Q: The site's only aromatic residue is a phenylalanine, set between two aspartates in a helix of the target, a bacterial anti-sigma factor antagonist.

The target sequence is: MNLKINSEEKNNIGVIIVEGEIDMFTSPGLRNKLLPYFKEKIKGIIVDLSGVLFMDSSGIATLVEGLQWSKKNNKDFILTGLGKNVLNSLSLTKLDNVFNIKKDFDDAYKILCKR

The starting binder, a nanobody, is: EVQLVESGGGLVQPGGSLRLSCAASGFTFSFYWMSWVRQAPGKGLEWIGRISQLGNTNYNPSLKSLVTISRDNSKNTLYLQMNSLRAEDTATYYCAKIEAGVALSDEKFAGMDYWGQGTTVTVSS

Predicted starting complex, target first:
Amino acid sequence: MNLKINSEEKNNIGVIIVEGEIDMFTSPGLRNKLLPYFKEKIKGIIVDLSGVLFMDSSGIATLVEGLQWSKKNNKDFILTGLGKNVLNSLSLTKLDNVFNIKKDFDDAYKILCKR
Amino acid sequence: EVQLVESGGGLVQPGGSLRLSCAASGFTFSFYWMSWVRQAPGKGLEWIGRISQLGNTNYNPSLKSLVTISRDNSKNTLYLQMNSLRAEDTATYYCAKIEAGVALSDEKFAGMDYWGQGTTVTVSS
Repeated sequence: MNLKINSEEKNNIGVIIVEGEIDMFTSPGLRNKLLPYFKEKIKGIIVDLSGVLFMDSSGIATLVEGLQWSKKNNKDFILTGLGKNVLNSLSLTKLDNVFNIKKDFDDAYKILCKR
Repeated sequence: EVQLVESGGGLVQPGGSLRLSCAASGFTFSFYWMSWVRQAPGKGLEWIGRISQLGNTNYNPSLKSLVTISRDNSKNTLYLQMNSLRAEDTATYYCAKIEAGVALSDEKFAGMDYWGQGTTVTVSS
């Protein structure tokens, strides 16, 4: 109801599609989809946020966990499909310059397929 | 290149039903929101509705009882089911791809970057 998540692996890339609001009540669900990928030998993770109108600090913290994984393991963690509100939330904490953000899935996928 | 091709239009009698299809190519269909729009002769564009990657739909309230949008990601195809058709439903029907990141905008036509050529539906006895 408040959060719908699809997760699939495509060509050694973890792909997560999120629809709904990401807050302290729903971010554990997103984390549960991310955790298995942190232990796999994959090229990277794409998190598509095109269905996310709102994300609070708990959602941002969950995504930072993915960023930390990518830096620790020299892998990619790419966010796609960010709307204005989510981008603004990242900008207020200056994380928009730290995350690898691409416009859409095809842009992110091309990058990861080259690795 | 992105291509959207609508089909299934034609002549239908009032009260009839019709299913339109939109075949997509040139992009990874399953990762984009899609929309249907129509234009009656001599009128402006009318937004019909949209569908998310995961199948969630939003409809024009005035059309909600008449239409159902669906998609089959395995076939790269978008559908519009129309029932109980009336003369005022005579229009050219377009499918459109929605840019990533704009689908949740209050602007119903926002981010429709690629459109099909349209398929014409005529409702007449």

How should its mutants be read?

A: Structures and binding outcomes here are computed predictions, with nothing measured in an assay. Each mutant is made from the running best and compared with it. Numbering is sequential along each chain, rather than by an antibody scheme.

Q: Binder L54, in CDR2, rests against target K4, N6, I17 and E19, and its backbone hydrogen-bonds to K4 and E19. What does L54S do?

A: Predicted binding is weaker, and the mutant cannot be placed reliably on the target. Serine is probably too small and polar to cover these strand residues.

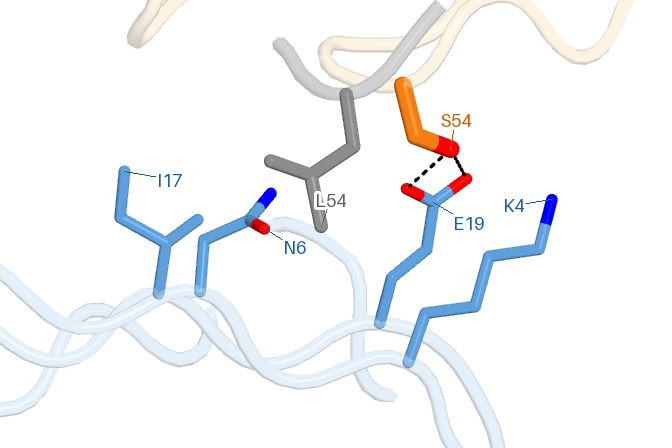
L54S is shown with the old side chain gray, the new one orange, and target K4, N6, I17 and E19 blue. Only one of the repeated predictions is pictured each time, with dashes for its possible hydrogen bonds; some don't hold up in repeat predictions, and the text doesn't count them.

Q: In CDR1, binder T28 touches target F105 and hydrogen-bonds to D106 through both backbone and side chain. What about T28S?

A: Predicted binding is improved, making this the running best. Serine keeps the hydroxyl and the same contacts, so the contacts do not explain the gain.

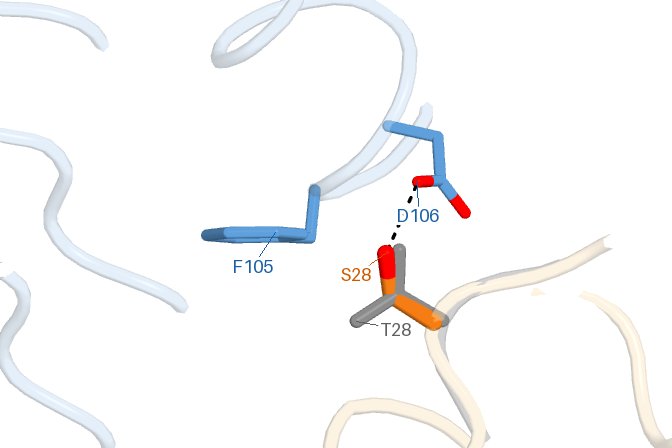
T28S is shown beside target F105 and D106.

Q: Binder Y32 lies against target D104 and D106, hydrogen-bonding to both, while binder G101 in CDR3 grazes target S50 and G81 to G83. What follows from Y32D with G101P?

A: Computed binding goes down sharply. The proline meets target K103 and binder W33 gains a hydrogen bond to target S50, but the new aspartate sits near target D106. Charge repulsion is plausible, though proline could also distort CDR3.

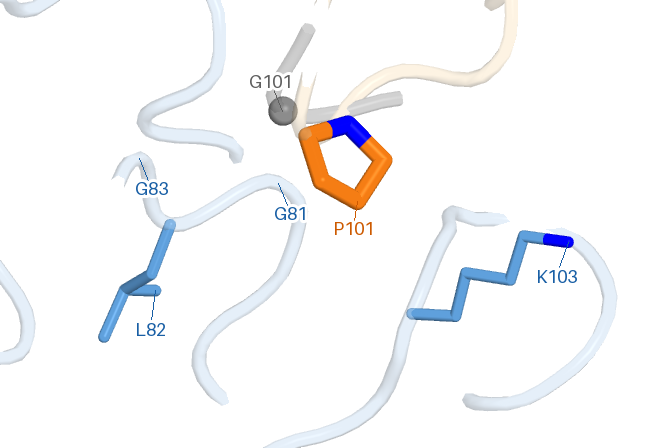
G101P appears with target G81, L82, G83 and K103.

Q: Binder F31 sits on a hydrophobic patch of target V15, I17 and F105. How does F31Y fare?

A: Predicted binding is stronger, and Y31 joins S28 in the running best. The ring keeps its contacts and the added hydroxyl hydrogen-bonds to target E8, which likely explains the gain.

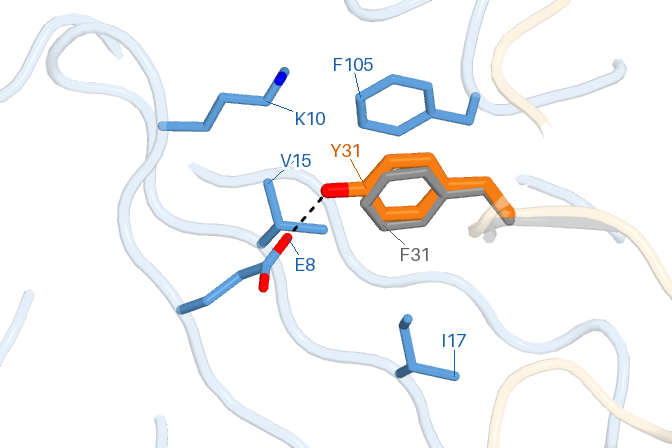
F31Y is drawn among target E8, K10, V15, I17 and F105.

Q: What if Y31L replaces that ring on the patch, along with its bond to target E8?

A: Predicted binding is greatly reduced, with no dependable pose. Hydrophobicity alone seems insufficient, as leucine lacks both the broad flat face and the hydroxyl.

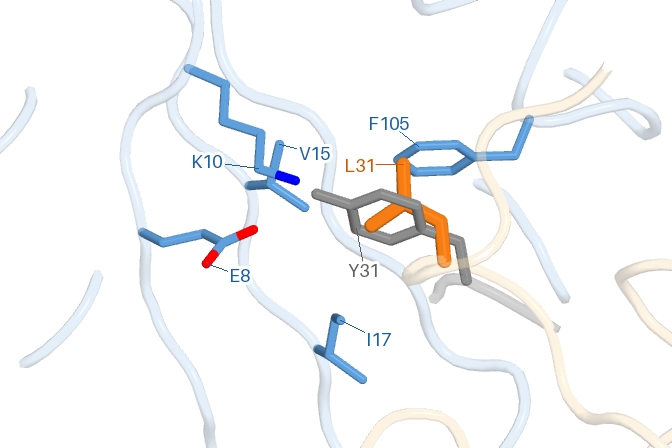
Y31L is shown with target E8, K10, V15, I17 and F105.

Q: What about Y32F with L54D, changing the tyrosine bonded to target D104 and D106 and the leucine over target I17 and E19?

A: Predicted binding is far weaker, and the binder's placement is uncertain. Phenylalanine lacks the bonding hydroxyl, and aspartate may repel target E19. Either could be responsible.

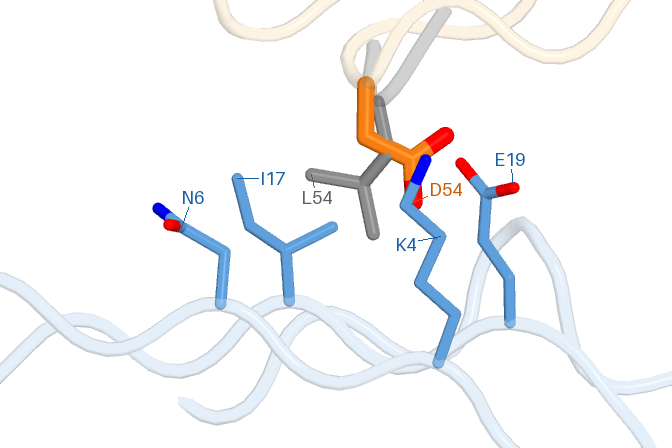
L54D is laid onto the earlier design's pose, beside target K4, N6, I17 and E19.

Q: Binder L104 in CDR3 leans on the target loop of G51, V52 and L53. What happens with L104D?

A: Predicted binding is essentially unchanged, and the running best keeps leucine. The aspartate only brushes target L53, G83, K84 and N85, and binder Y31 loses contact with target V15. The leucine's packing apparently contributes little.

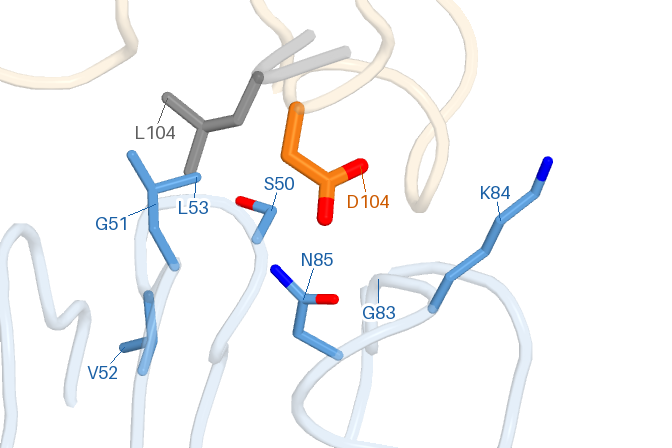
L104D appears near target G51, V52, L53, G83, K84 and N85.

Q: And Y32R, where the tyrosine bonds to target D104 and D106?

A: Computed binding holds about level, so tyrosine stays. Arginine forms a salt bridge with target D104, and binder W33 gains a hydrogen bond to target S50. These may offset the lost tyrosine bonds.

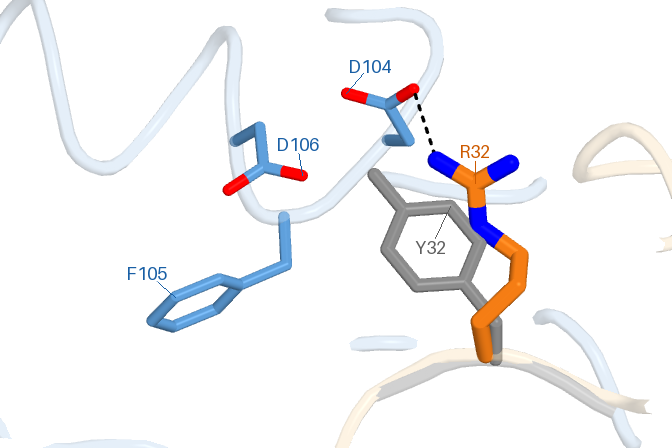
Y32R is drawn with target D104, F105 and D106.

Q: Binder S28 contacts target F105 and D106, and binder A100 touches target D104. What does S28T with A100Y do?

A: Predicted binding is much weaker. The new tyrosine spreads across the site and hydrogen-bonds to target D48 and T80. However, binder T28 now scarcely reaches target D106, and binder Y32 loses its bond to target D104 and its packing against both aspartates. The bulky ring may displace CDR1, although its effect is not isolated.

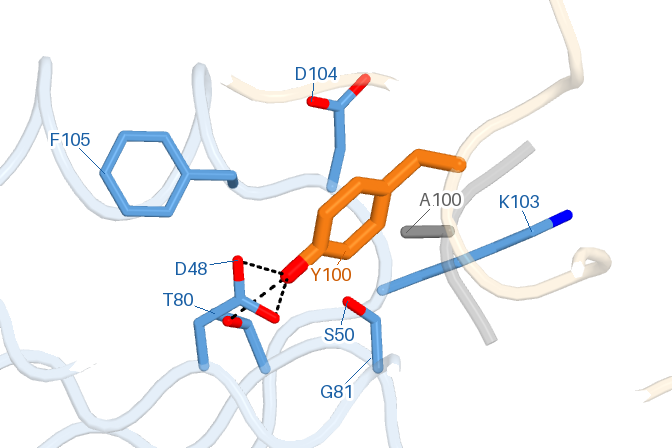
A100Y is shown among target D48, S50, T80, K103, D104 and F105.

Q: How about L54Y, at the leucine covering target K4, N6, I17 and E19?

A: Computed binding goes down steeply. Tyrosine touches the same residues and hydrogen-bonds to the backbone of target N6 and I17, while binder Q53 loses contact with I17. Crowding is possible, but the contacts hardly explain so large a drop.

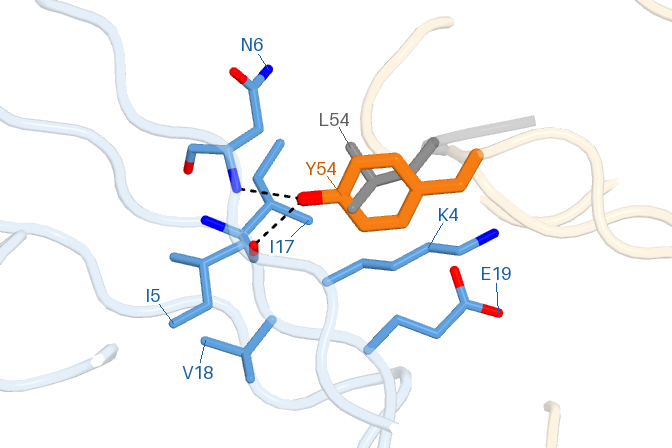
L54Y appears with target K4, N6, I17 and E19.

Q: Binder S28 rests on target F105 and bonds to D106. What comes of S28G?

A: Predicted binding is reduced. Glycine only skims target D106, suggesting that a small hydroxyl side chain helps hold CDR1 against the helix.

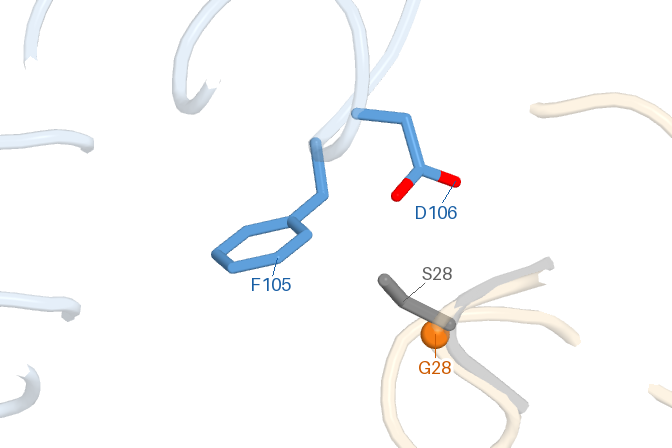
S28G is drawn beside target F105 and D106.

Q: Binder A100 touches target D104, while binder E107 has no lasting target contact. What about A100G with E107D?

A: Computed binding goes up, and both replacements enter the running best. The glycine backbone hydrogen-bonds to target D104, while binder D107 still has no steady partner. Binder Y31 gains contact with target K10, and binder Y32 with target F105 and the D106 backbone. The hydrogen bonds from binder Y32 to target D104 and from binder L54 to target E19 disappear. Removing the methyl may let the loops settle closer, but neither replacement can be credited alone.

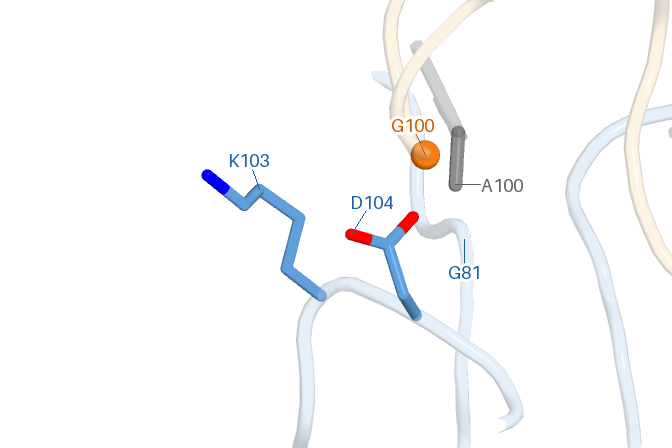
A100G is shown with target G81, K103 and D104.

Q: Binder Y31 now spans target E8, K10, V15, I17 and F105, and binder E99 forms a salt bridge with target K103, near D104. How does Y31Q with E99D fare?

A: Predicted binding is greatly reduced, and no reliable pose emerges. Glutamine gives up the ring, and the shorter aspartate may strain the salt bridge. Their effects cannot be separated.

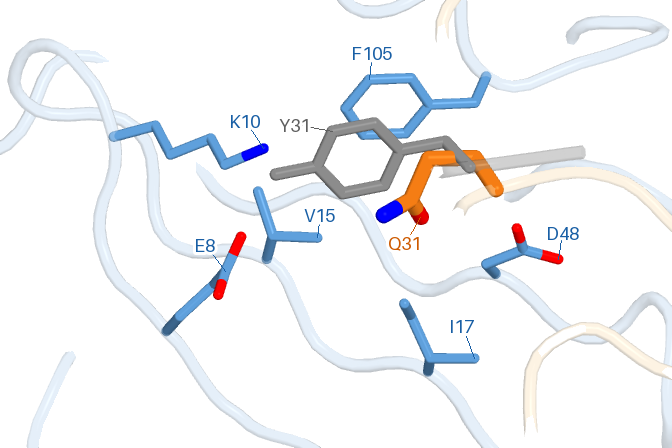
Y31Q appears among target E8, K10, V15, I17 and F105.

Q: What does Y31L alone do on that same patch in this running best?

A: Predicted binding is again far weaker. Leucine retains only target F105, which binder Y32 no longer touches, and binder S28 and G100 lose their backbone bonds to the target. The aromatic ring probably helps seat the surrounding loops too.

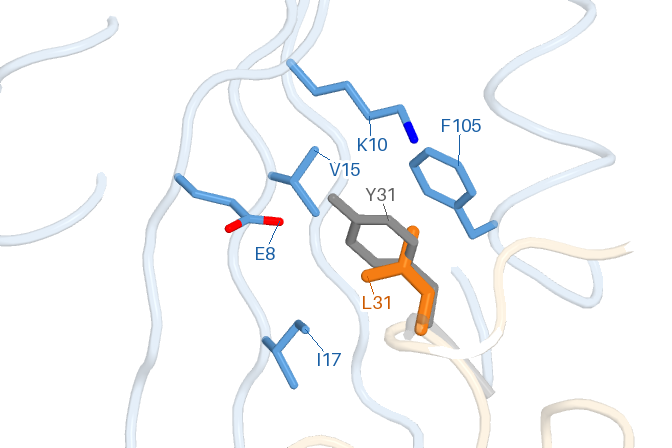
Y31L is drawn against target E8, K10, V15, I17 and F105.

Q: Binder S52 in CDR2 hydrogen-bonds to target E19. What happens with S52G?

A: Computed binding goes down. Glycine hardly meets target E19, though binder W33 and Q53 pick up contacts there. Binder Y31 loses packing against target E8 and K10, and binder Y32 against target F105. Losing the serine's bond may shift the whole binder.

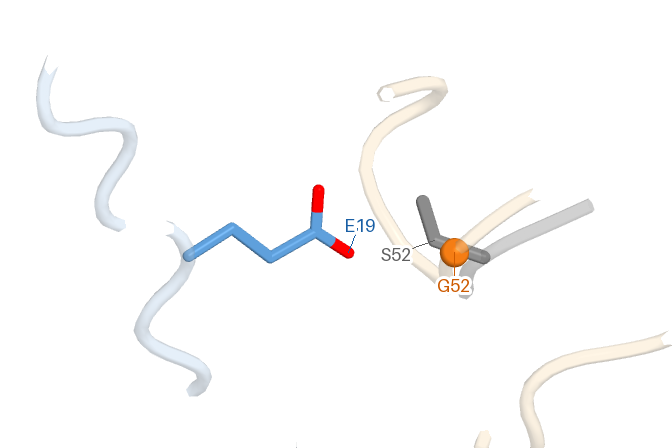
S52G is shown next to target E19.

Q: Binder L104 now touches target G51 and L53. What does L104D do in this setting?

A: Predicted binding is about the same, so leucine remains. Aspartate contacts target L53, G83 and N85 and hydrogen-bonds to the backbone of K84 and N85. Binder G101 and A103 gain backbone bonds to target G81 and S50, while binder G100 loses its bond to target D104. CDR3 seems to trade one set of contacts for a comparable one.

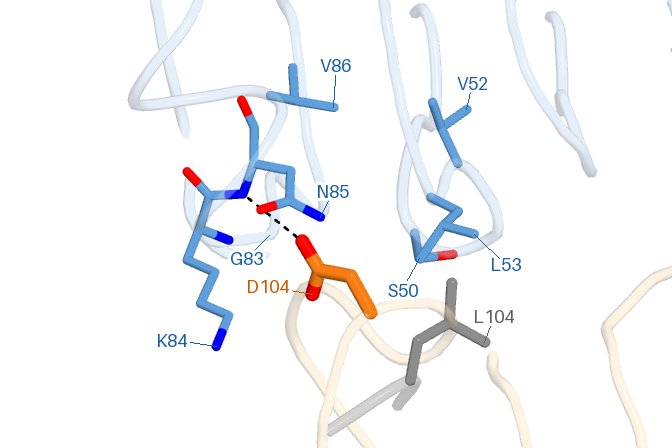
L104D appears with target S50, L53, G83, K84 and N85.

Q: Binder F27 grazes target D106, and binder L54 covers target K4, N6, I17 and E19. What about F27R with L54R?

A: Predicted binding is much reduced. Binder R27 makes a backbone bond to target K10 and binder K97 pairs with target D104, but binder R54 keeps only target N6 and E19. Binder S28 and Y32 also lose contacts. Uncovering the hydrophobic target I17 may be costly, though either replacement could contribute.

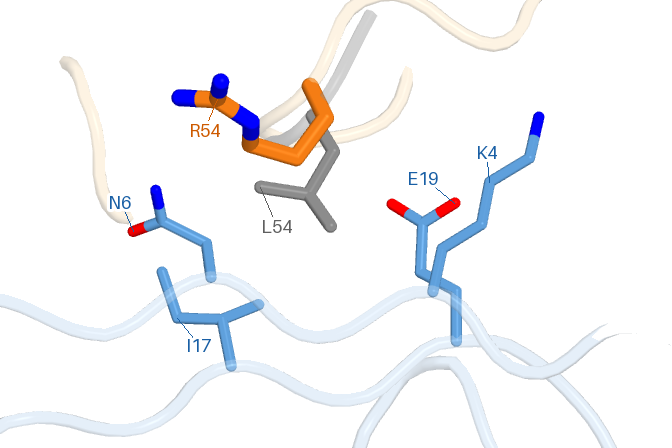
L54R is drawn with target K4, N6, I17 and E19.

Q: And Y31E, at the tyrosine that covers the hydrophobic patch and bonds to target E8?

A: Computed binding goes down a long way, leaving no trustworthy pose. A carboxylate probably suits neither the nonpolar surface nor the negative charge of target E8.

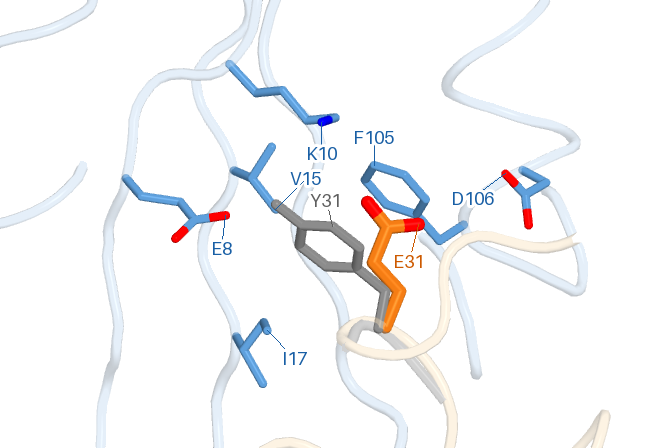
Y31E is laid onto the earlier design's pose, among target E8, K10, V15, I17 and F105.

Q: What does S52Y do at the serine bonded to target E19?

A: Predicted binding is far weaker. Tyrosine lies against target M1 and E19 without the serine's hydrogen bond. Binder Q53 and L54 gain backbone bonds to E19, but binder S28 loses its backbone bond to target D106, and binder Y31 its packing against target E8 and K10. The extra bulk may lever CDR1 away.

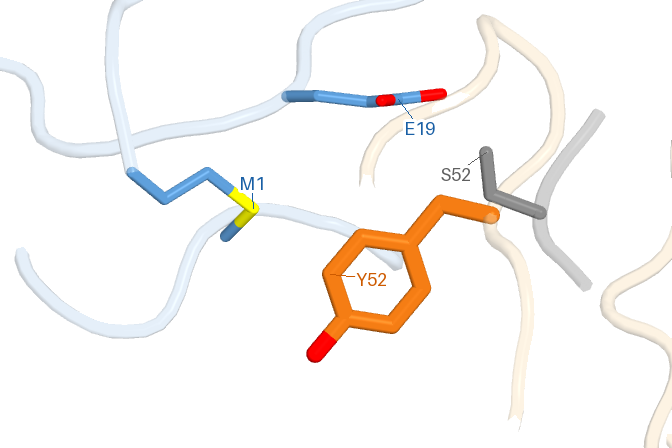
S52Y is shown beside target M1 and E19.

Q: Which design ranks highest overall?

A: The one carrying T28S, F31Y, A100G and E107D. Its predicted binding is far stronger than the starting design's, and its interface is modelled with confidence.

Its sequence is: EVQLVESGGGLVQPGGSLRLSCAASGFSFSYYWMSWVRQAPGKGLEWIGRISQLGNTNYNPSLKSLVTISRDNSKNTLYLQMNSLRAEDTATYYCAKIEGGVALSDDKFAGMDYWGQGTTVTVSS

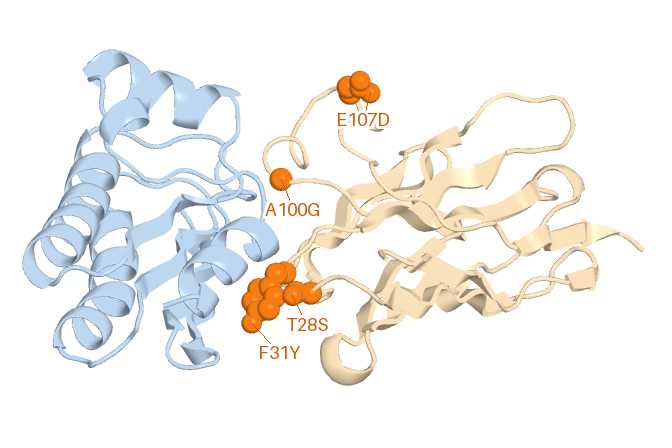
The whole final complex is shown with the target pale blue, the binder pale orange and the side chains that differ from the start as orange spheres.

Q: What does this target want from a binder?

A: The predictions favor an aromatic ring at binder position 31 over target V15, I17 and F105, preferably tyrosine, which also bonds to E8. They favor leucine at 54 across the target's strands, and serines at 28 and 52 bonding to target D106 and E19. At 32, tyrosine or arginine suits the target's aspartates. Glycine at 100 is favored together with aspartate at 107, while binder position 104 accepts leucine or aspartate.

Binder W33, Q53, N56 and E99 add modelled polar contacts with target S50, D48, E19 and K103, though no mutant isolates their worth.

The predictions disfavor non-aromatic residues at 31, serine or tyrosine at 54, glycine at 28 or 52, and bulk at 52. Charge at 54, aspartate or phenylalanine at 32 and bulk at 100 also look unfavorable, but that evidence comes only from paired replacements.